The starting design is a 125-residue nanobody modelled against an excisionase. Its CDR2 lies across a largely hydrophobic patch formed by two target helices, while CDR3 follows a neighbouring loop.

Target sequence: MNDQVVMVAPAPYVLMSLAAQITGLTVKAMRHKIDRGQWLDGKEYRKGPDGHIYISMRGFQSWVEKTG

Starting nanobody: AVQLQASGGGFVQPGGSLRLSCAASGFTSAINRMGWFRQAPGKEREFVSAIFLIIGFTYYADSVKGRFTISRDNSKNTVYLQMNSLRAEDTATYYCAANTFRFEGDRITDNFTYWGQGTQVTVSS

Backbone model:
Amino acid sequence: MNDQVVMVAPAPYVLMSLAAQITGLTVKAMRHKIDRGQWLDGKEYRKGPDGHIYISMRGFQSWVEKTG
Amino acid sequence: AVQLQASGGGFVQPGGSLRLSCAASGFTSAINRMGWFRQAPGKEREFVSAIFLIIGFTYYADSVKGRFTISRDNSKNTVYLQMNSLRAEDTATYYCAANTFRFEGDRITDNFTYWGQGTQVTVSS
């Protein structure tokens, strides 16, 4: 057994449809932010290996917190 | 009828604290965000703070970060604004605002479509 394995949990990622339910932003609004470059791959979202867009809840929270 | 009832305003000396409350009633759709705006005489209304009610994420205008804290009631459509270290420039009418619909604008300080009547906060010696 390798006692030195360090587990790094990924940041919570959710499909755009679930993100819409919990944030109140529409899928269209989120897609628009991605298309306009307001949200970036590796920050607010990522493409999964299945080809779908996943929203980073940590990235979303950081983006929300920059408002001011 | 949809109502946002704000309360808790008053007179306070600089450095003091106040706690505002806003209770929502009459909504038939889920509220996604609630927040606070303020307006001093002769100035434009400005964003203060808001919270995403479902996920609990909060955000603040730079002018109030570290001094004000927005929070929510666990089981109700009520939010609170704890205002600490108050300054004269915080003097304003404070308005509770809400959004019941997914917004499609570019900014999360936009699309607050329901508004309360406001409560006066006066910070003076």

Residues are numbered sequentially along each chain, without an antibody scheme. In CDR2, Phe52, Ile54, Ile55 and Phe57 cover a surface that includes the target's Ile22, Met57, Phe60 and Val64. In CDR3, Phe103 makes a backbone hydrogen bond with target Gly24, Glu104 forms a salt bridge with target Lys28, and Ile108 rests against target Trp63, Val64 and Thr67.

Every structure and binding effect here comes from computational prediction, with nothing measured. Each step makes one substitution in the best design so far, called the reference.

## Step 1: I55G

What happens when CDR2's Ile55 loses its side chain? I55G is predicted to bind worse. Isoleucine packs against target Ile22 and Phe60, whereas the glycine variant cannot be placed reliably. Lost hydrophobic contact and a looser backbone may both contribute.

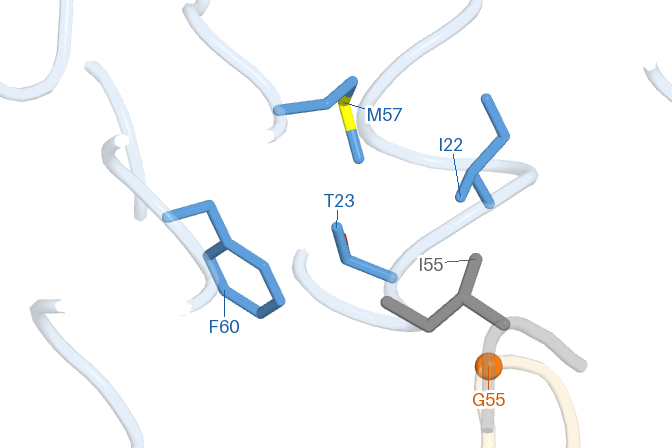
I55G near target Ile22 and Phe60, with the old side chain in gray, the new residue in orange and target residues in blue. Here and below, any dashes link polar atoms that lie close in one sampled model; the text follows the consensus of the predictions, so the two can differ.

## Step 2: I55F

How does an aromatic ring fare at the same position? I55F is computed to be unfavorable. The fit against target Ile22 and Phe60 gives way to an uncertain binding mode. Both side chains are hydrophobic, so the ring's size or shape is the likely problem.

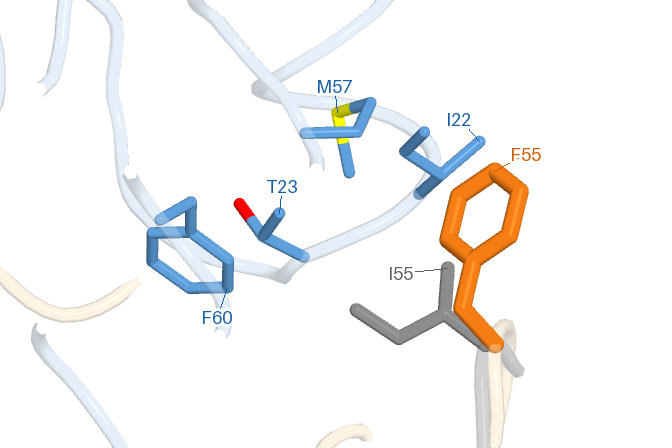
I55F laid onto the earlier pose, beside target Ile22, Met57 and Phe60.

## Step 3: I54N

What if neighbouring Ile54 becomes polar? I54N is inferior by the score. Isoleucine leans on target Ile22, and with asparagine no dependable pose emerges. An amide probably makes a poor partner for that hydrocarbon side chain.

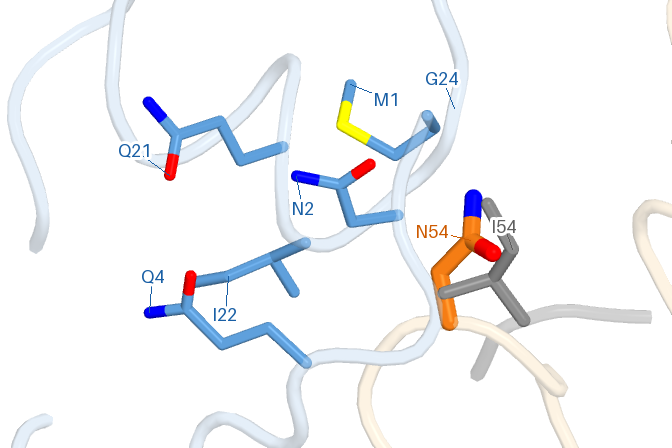
I54N with nearby target residues, including Gln21, Ile22 and Gln4.

## Step 4: F52H

Can histidine stand in for CDR2's Phe52? F52H is predicted to bind worse. Phenylalanine sits centrally, touching target Thr23, Leu25, Phe60 and Val64, but the variant's placement is uncertain. A smaller, more polar ring seems ill suited to this mostly nonpolar surface.

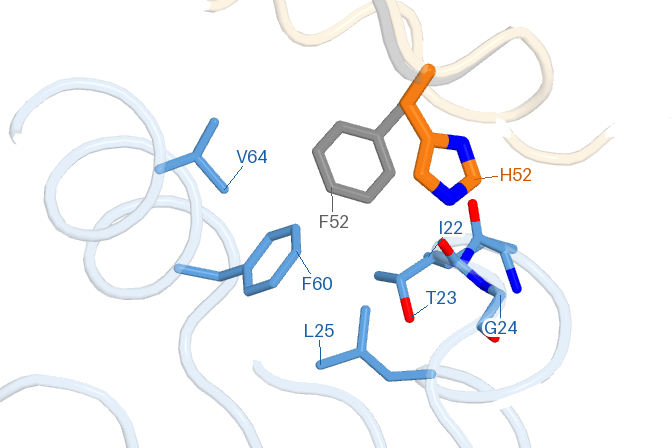
F52H laid onto the earlier pose, among target Thr23, Leu25, Phe60 and Val64.

## Step 5: F57D

What does a negative charge do at CDR2 position 57? F57D is computed to be unfavorable. The original ring covers target Met57, Phe60 and Gln61, while aspartate yields no convincing complex. It offers less packing surface, and burying its charge is probably costly.

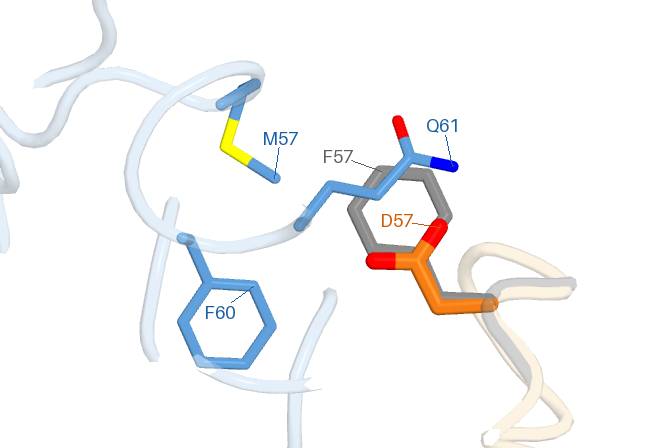
F57D laid onto the earlier pose, against target Met57, Phe60 and Gln61.

## Step 6: I54P

Does proline suit CDR2 position 54? I54P is inferior by the score. Isoleucine's contact with target Ile22 has no reliably modelled replacement. Although nonpolar, proline restricts the backbone and has little reach, either of which could spoil the fit.

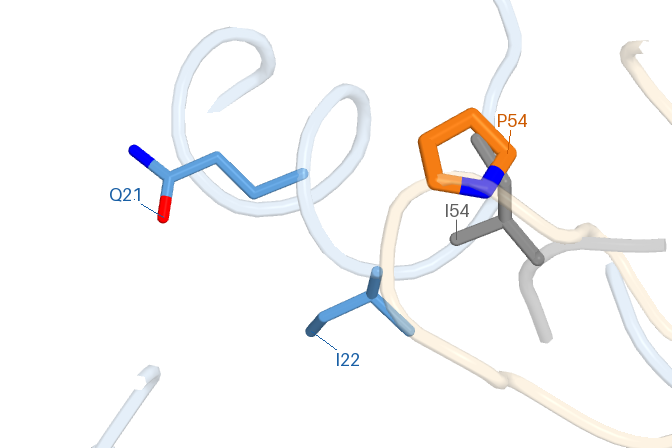
I54P beside target Gln21 and Ile22.

## Step 7: I54M

And what about methionine there? I54M is predicted to bind about as well, so the starting design remains the reference. Like isoleucine, methionine touches target Ile22, suggesting that a hydrophobic side chain with enough reach suffices. Elsewhere, binder Glu104 gains contact with target Thr26, while binder Gly105 loses its hydrogen bond to target Lys33.

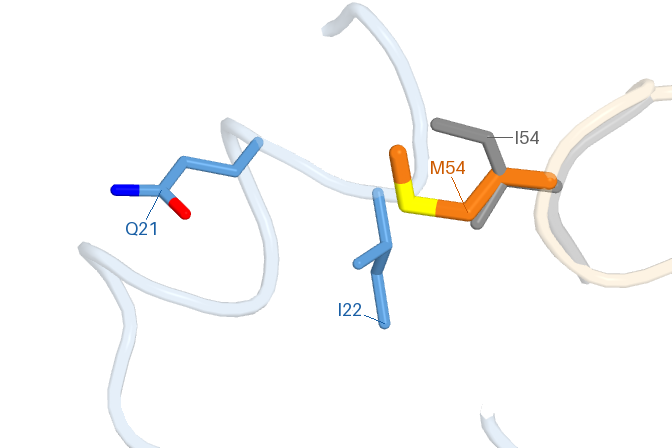
I54M near target Gln21 and Ile22, with the old binder laid onto the new pose.

## Step 8: I108L

Does swapping CDR3's Ile108 for its isomer matter? I108L is predicted to bind far better and becomes the reference. Leucine keeps the contacts with target Trp63 and Val64 but gives up target Thr67, whose backbone now accepts a hydrogen bond from Lys65 in the binder's framework.

The two side chains differ in where they branch. Moving the branch away from the backbone may let the nanobody settle more comfortably against the end of the target helix.

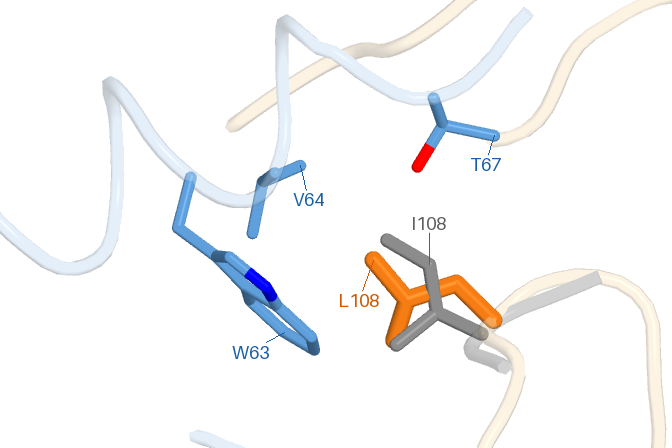
I108L against target Trp63, Val64 and Thr67.

## Step 9: I55Y

What does tyrosine do at CDR2 position 55? I55Y is far inferior by the score. The pose shifts: tyrosine keeps target Ile22, trades target Phe60 for Pro10 and Met57, and hydrogen-bonds to the backbone of target Ala11.

Other hydrogen bonds appear too, but binder Phe52, Ile54 and Tyr59 lose their respective contacts with target Val64, Ile22 and Thr67. The ring apparently disrupts more packing than the new bonds repay.

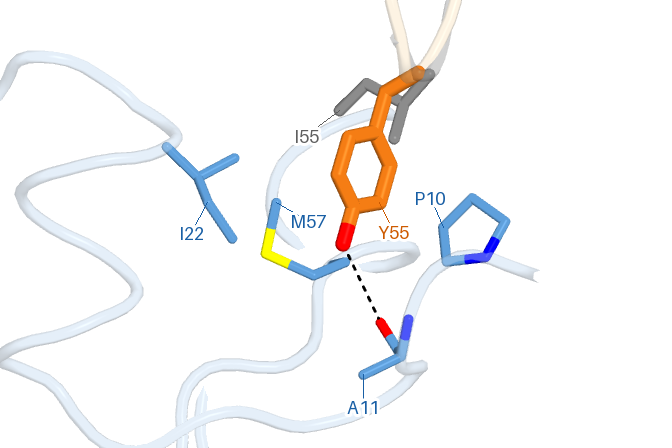
I55Y among target Pro10, Ala11, Ile22 and Met57, with the old binder laid onto the new pose.

## Step 10: F103Y

What if CDR3's Phe103 gains a hydroxyl? F103Y is computed to be roughly neutral and is not kept. Phenylalanine makes backbone hydrogen bonds with target Gly24 and Thr26 and lies against target Leu25, while tyrosine only grazes Thr26. New contacts from binder Phe101 to target Gly24 and binder Glu104 to target Leu25 may compensate.

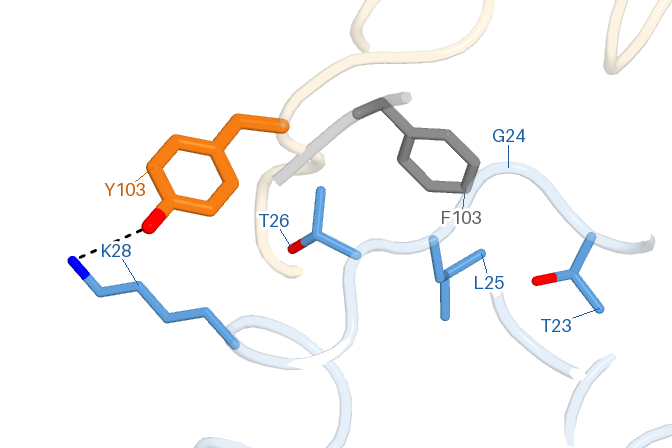
F103Y alongside target Gly24, Leu25 and Thr26.

## Step 11: R102G

What happens when CDR3's Arg102 loses its side chain? R102G is computed to be favorable and joins I108L in the reference. Arginine only brushes target Gly24 and Thr26. Glycine forms a backbone-to-backbone hydrogen bond with that Gly24, which binder Phe101 now touches too. Its small size and backbone freedom plausibly let the two loops draw closer.

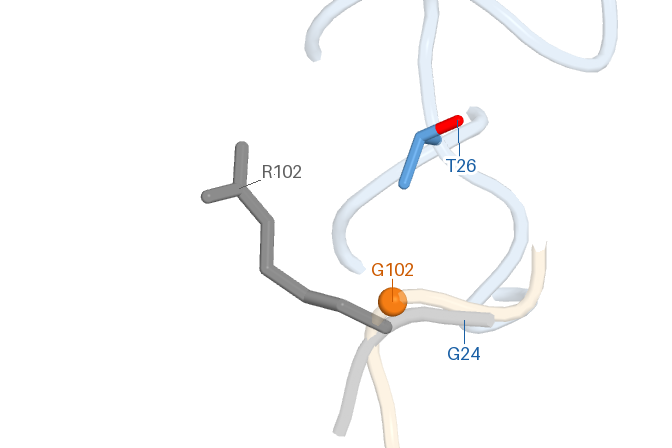
R102G beside target Gly24 and Thr26.

## Step 12: F101T

Can threonine replace the adjacent Phe101? F101T is about level by the score, and the reference stands. Contact with target Gly24 becomes marginal, and binder Gly102 loses its hydrogen bond there. That bond alone is therefore unlikely to explain the previous gain.

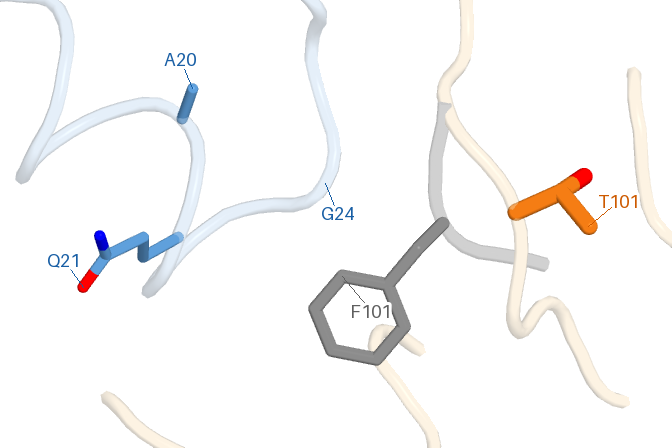
F101T near target Ala20, Gln21 and Gly24.

## Step 13: T113D

How does aspartate fare late in CDR3? T113D is predicted to bind worse. Neither residue touches the target consistently, so the contacts do not explain the result.

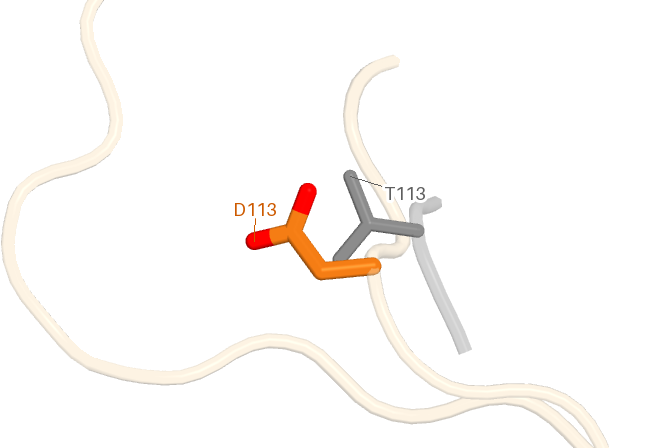
T113D, with no target residue close enough to be drawn.

## Step 14: N99L

How does leucine fare early in CDR3? N99L is superior by the score and is carried forward with I108L and R102G. Neither asparagine nor leucine has a lasting target contact. An effect on the loop's own shape is possible, but the contacts offer no explanation.

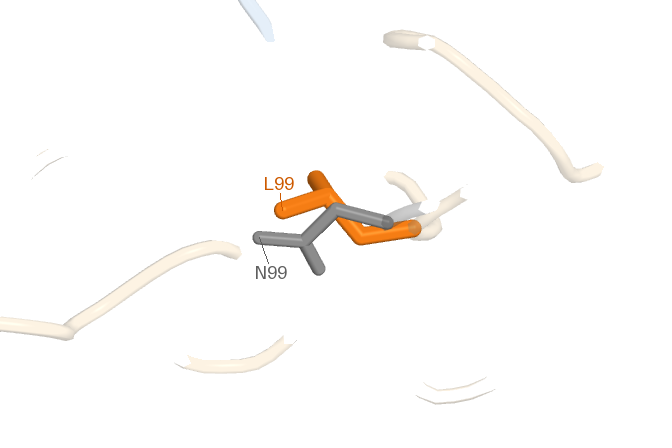
N99L, with no target residue near enough to show.

## Step 15: F103L

Can leucine take over from CDR3's Phe103? F103L is computed to be strongly unfavorable. The backbone bonds to target Gly24 and Thr26 disappear, along with this residue's packing against target Leu25. Binder Glu104 also leaves target Thr26 for Leu25. Since tyrosine is tolerated, an aromatic ring may help organize this stretch of loop.

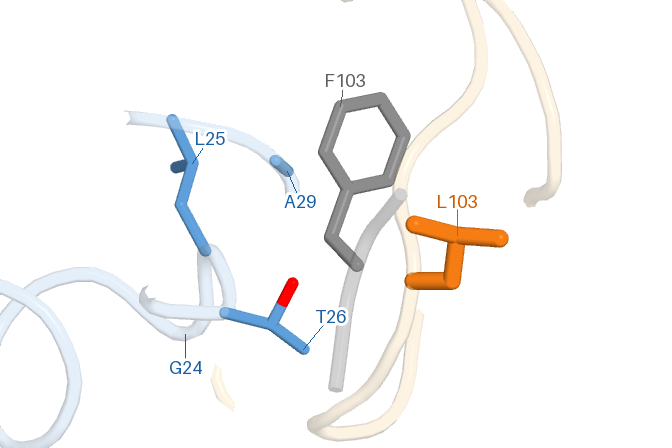
F103L alongside target Gly24, Leu25, Thr26 and Ala29.

## Step 16: I55V

What if CDR2's Ile55 is one carbon shorter? I55V is predicted to bind about equally well, and isoleucine stays. Valine retains target Ile22 but no longer reaches target Phe60. Set beside glycine and the aromatics, this suggests a preference for a compact, branched hydrophobic side chain.

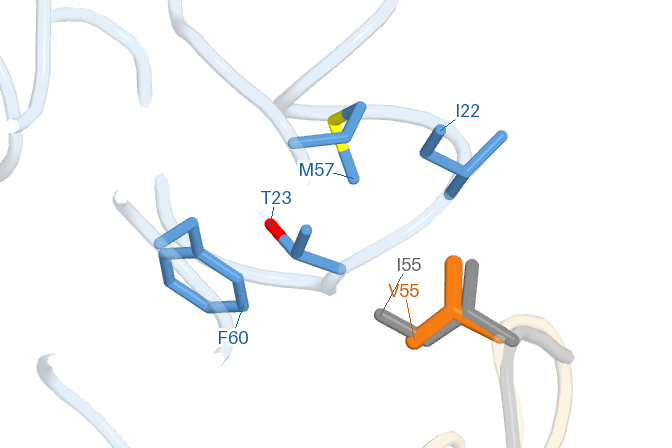
I55V near target Ile22, Thr23, Met57 and Phe60.

## Step 17: F103M

Does flexible methionine suit CDR3 position 103? F103M is far inferior by the score. Phenylalanine's links to target Gly24, Leu25 and Thr26 vanish, with nothing persistent in their place. As with leucine, hydrophobicity without a ring appears insufficient.

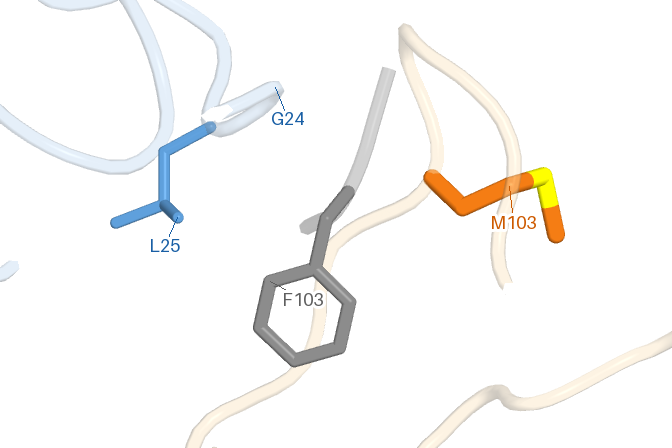
F103M beside target Gly24 and Leu25.

## Step 18: F52W

What does a larger ring do at CDR2 position 52? F52W is predicted to bind far worse. Tryptophan keeps the contacts with target Thr23, Phe60 and Val64 and adds a hydrogen bond to the Thr23 backbone. However, binder Ile55 loses target Phe60. Valine at position 55 gives up that contact harmlessly, so the contacts leave this large drop unexplained, though crowding is plausible.

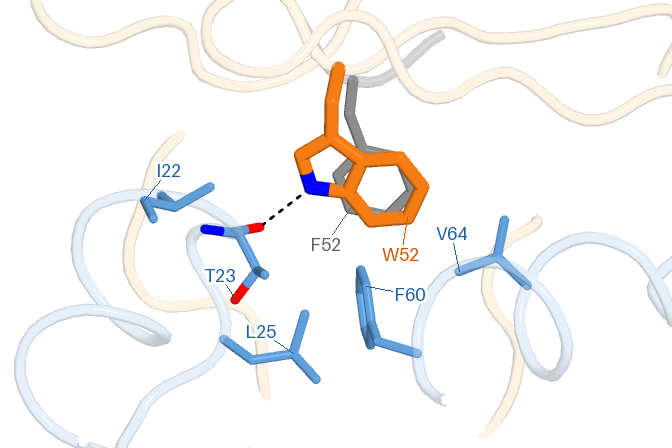
F52W among target Thr23, Leu25, Phe60 and Val64.

## Step 19: L108T

How does threonine compare with CDR3's Leu108? L108T is computed to be unfavorable. It keeps target Trp63 but loses Val64. In the binder's framework, Asp62 loses its packing against target Gly68, and Lys65 its hydrogen bond to target Thr67. Threonine branches near the backbone, like isoleucine, and is also shorter and more polar, so it probably fills the site less well.

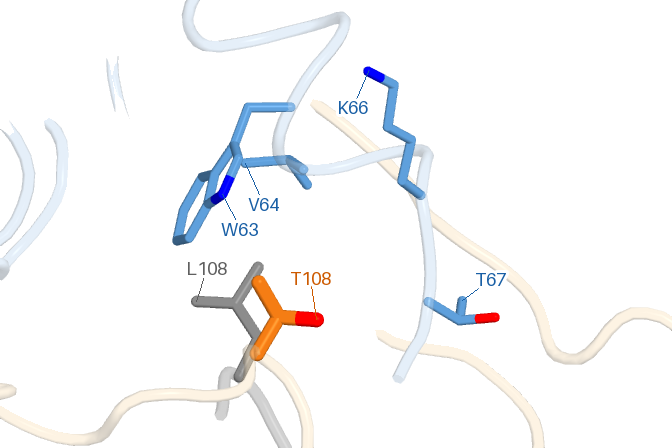
L108T near target Trp63, Val64 and Thr67.

## What this target wants

The best design of the series carries N99L, R102G and I108L. It is predicted to bind far better than the start, with a confidently modelled interface.

Final nanobody: AVQLQASGGGFVQPGGSLRLSCAASGFTSAINRMGWFRQAPGKEREFVSAIFLIIGFTYYADSVKGRFTISRDNSKNTVYLQMNSLRAEDTATYYCAALTFGFEGDRLTDNFTYWGQGTQVTVSS

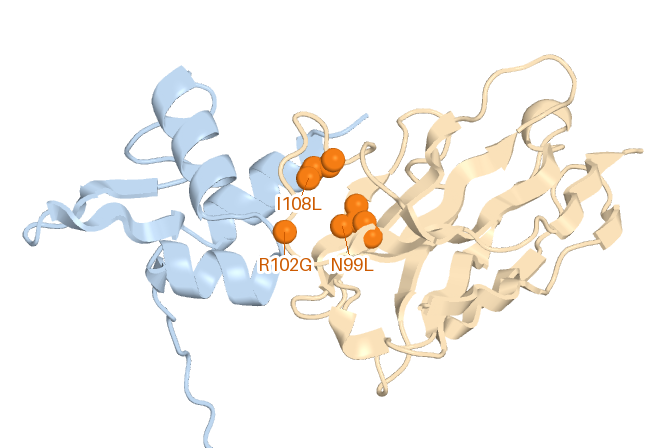
The final complex, with the target in pale blue, the binder in pale orange and side chains that differ from the start as orange spheres.

In CDR2, the predictions favor closely sized hydrophobic side chains over the target's Ile22, Met57, Phe60 and Val64. That means phenylalanine at binder positions 52 and 57, isoleucine or methionine at 54, and isoleucine or valine at 55.

In CDR3, they favor leucine at 108 against target Trp63 and Val64, with glycine at 102 and phenylalanine or tyrosine at 103 beside the target's Gly24–Thr26 loop. Binder position 101 is more forgiving. Away from direct contact, leucine is preferred to asparagine at 99, and threonine to aspartate at 113.

The predictions argue against polar replacements in the binder's hydrophobic patch, proline at 54, glycine or aromatics at 55, tryptophan at 52 and removing the ring at 103. On this surface, an extra hydrogen bond does not appear to make up for an oversized side chain.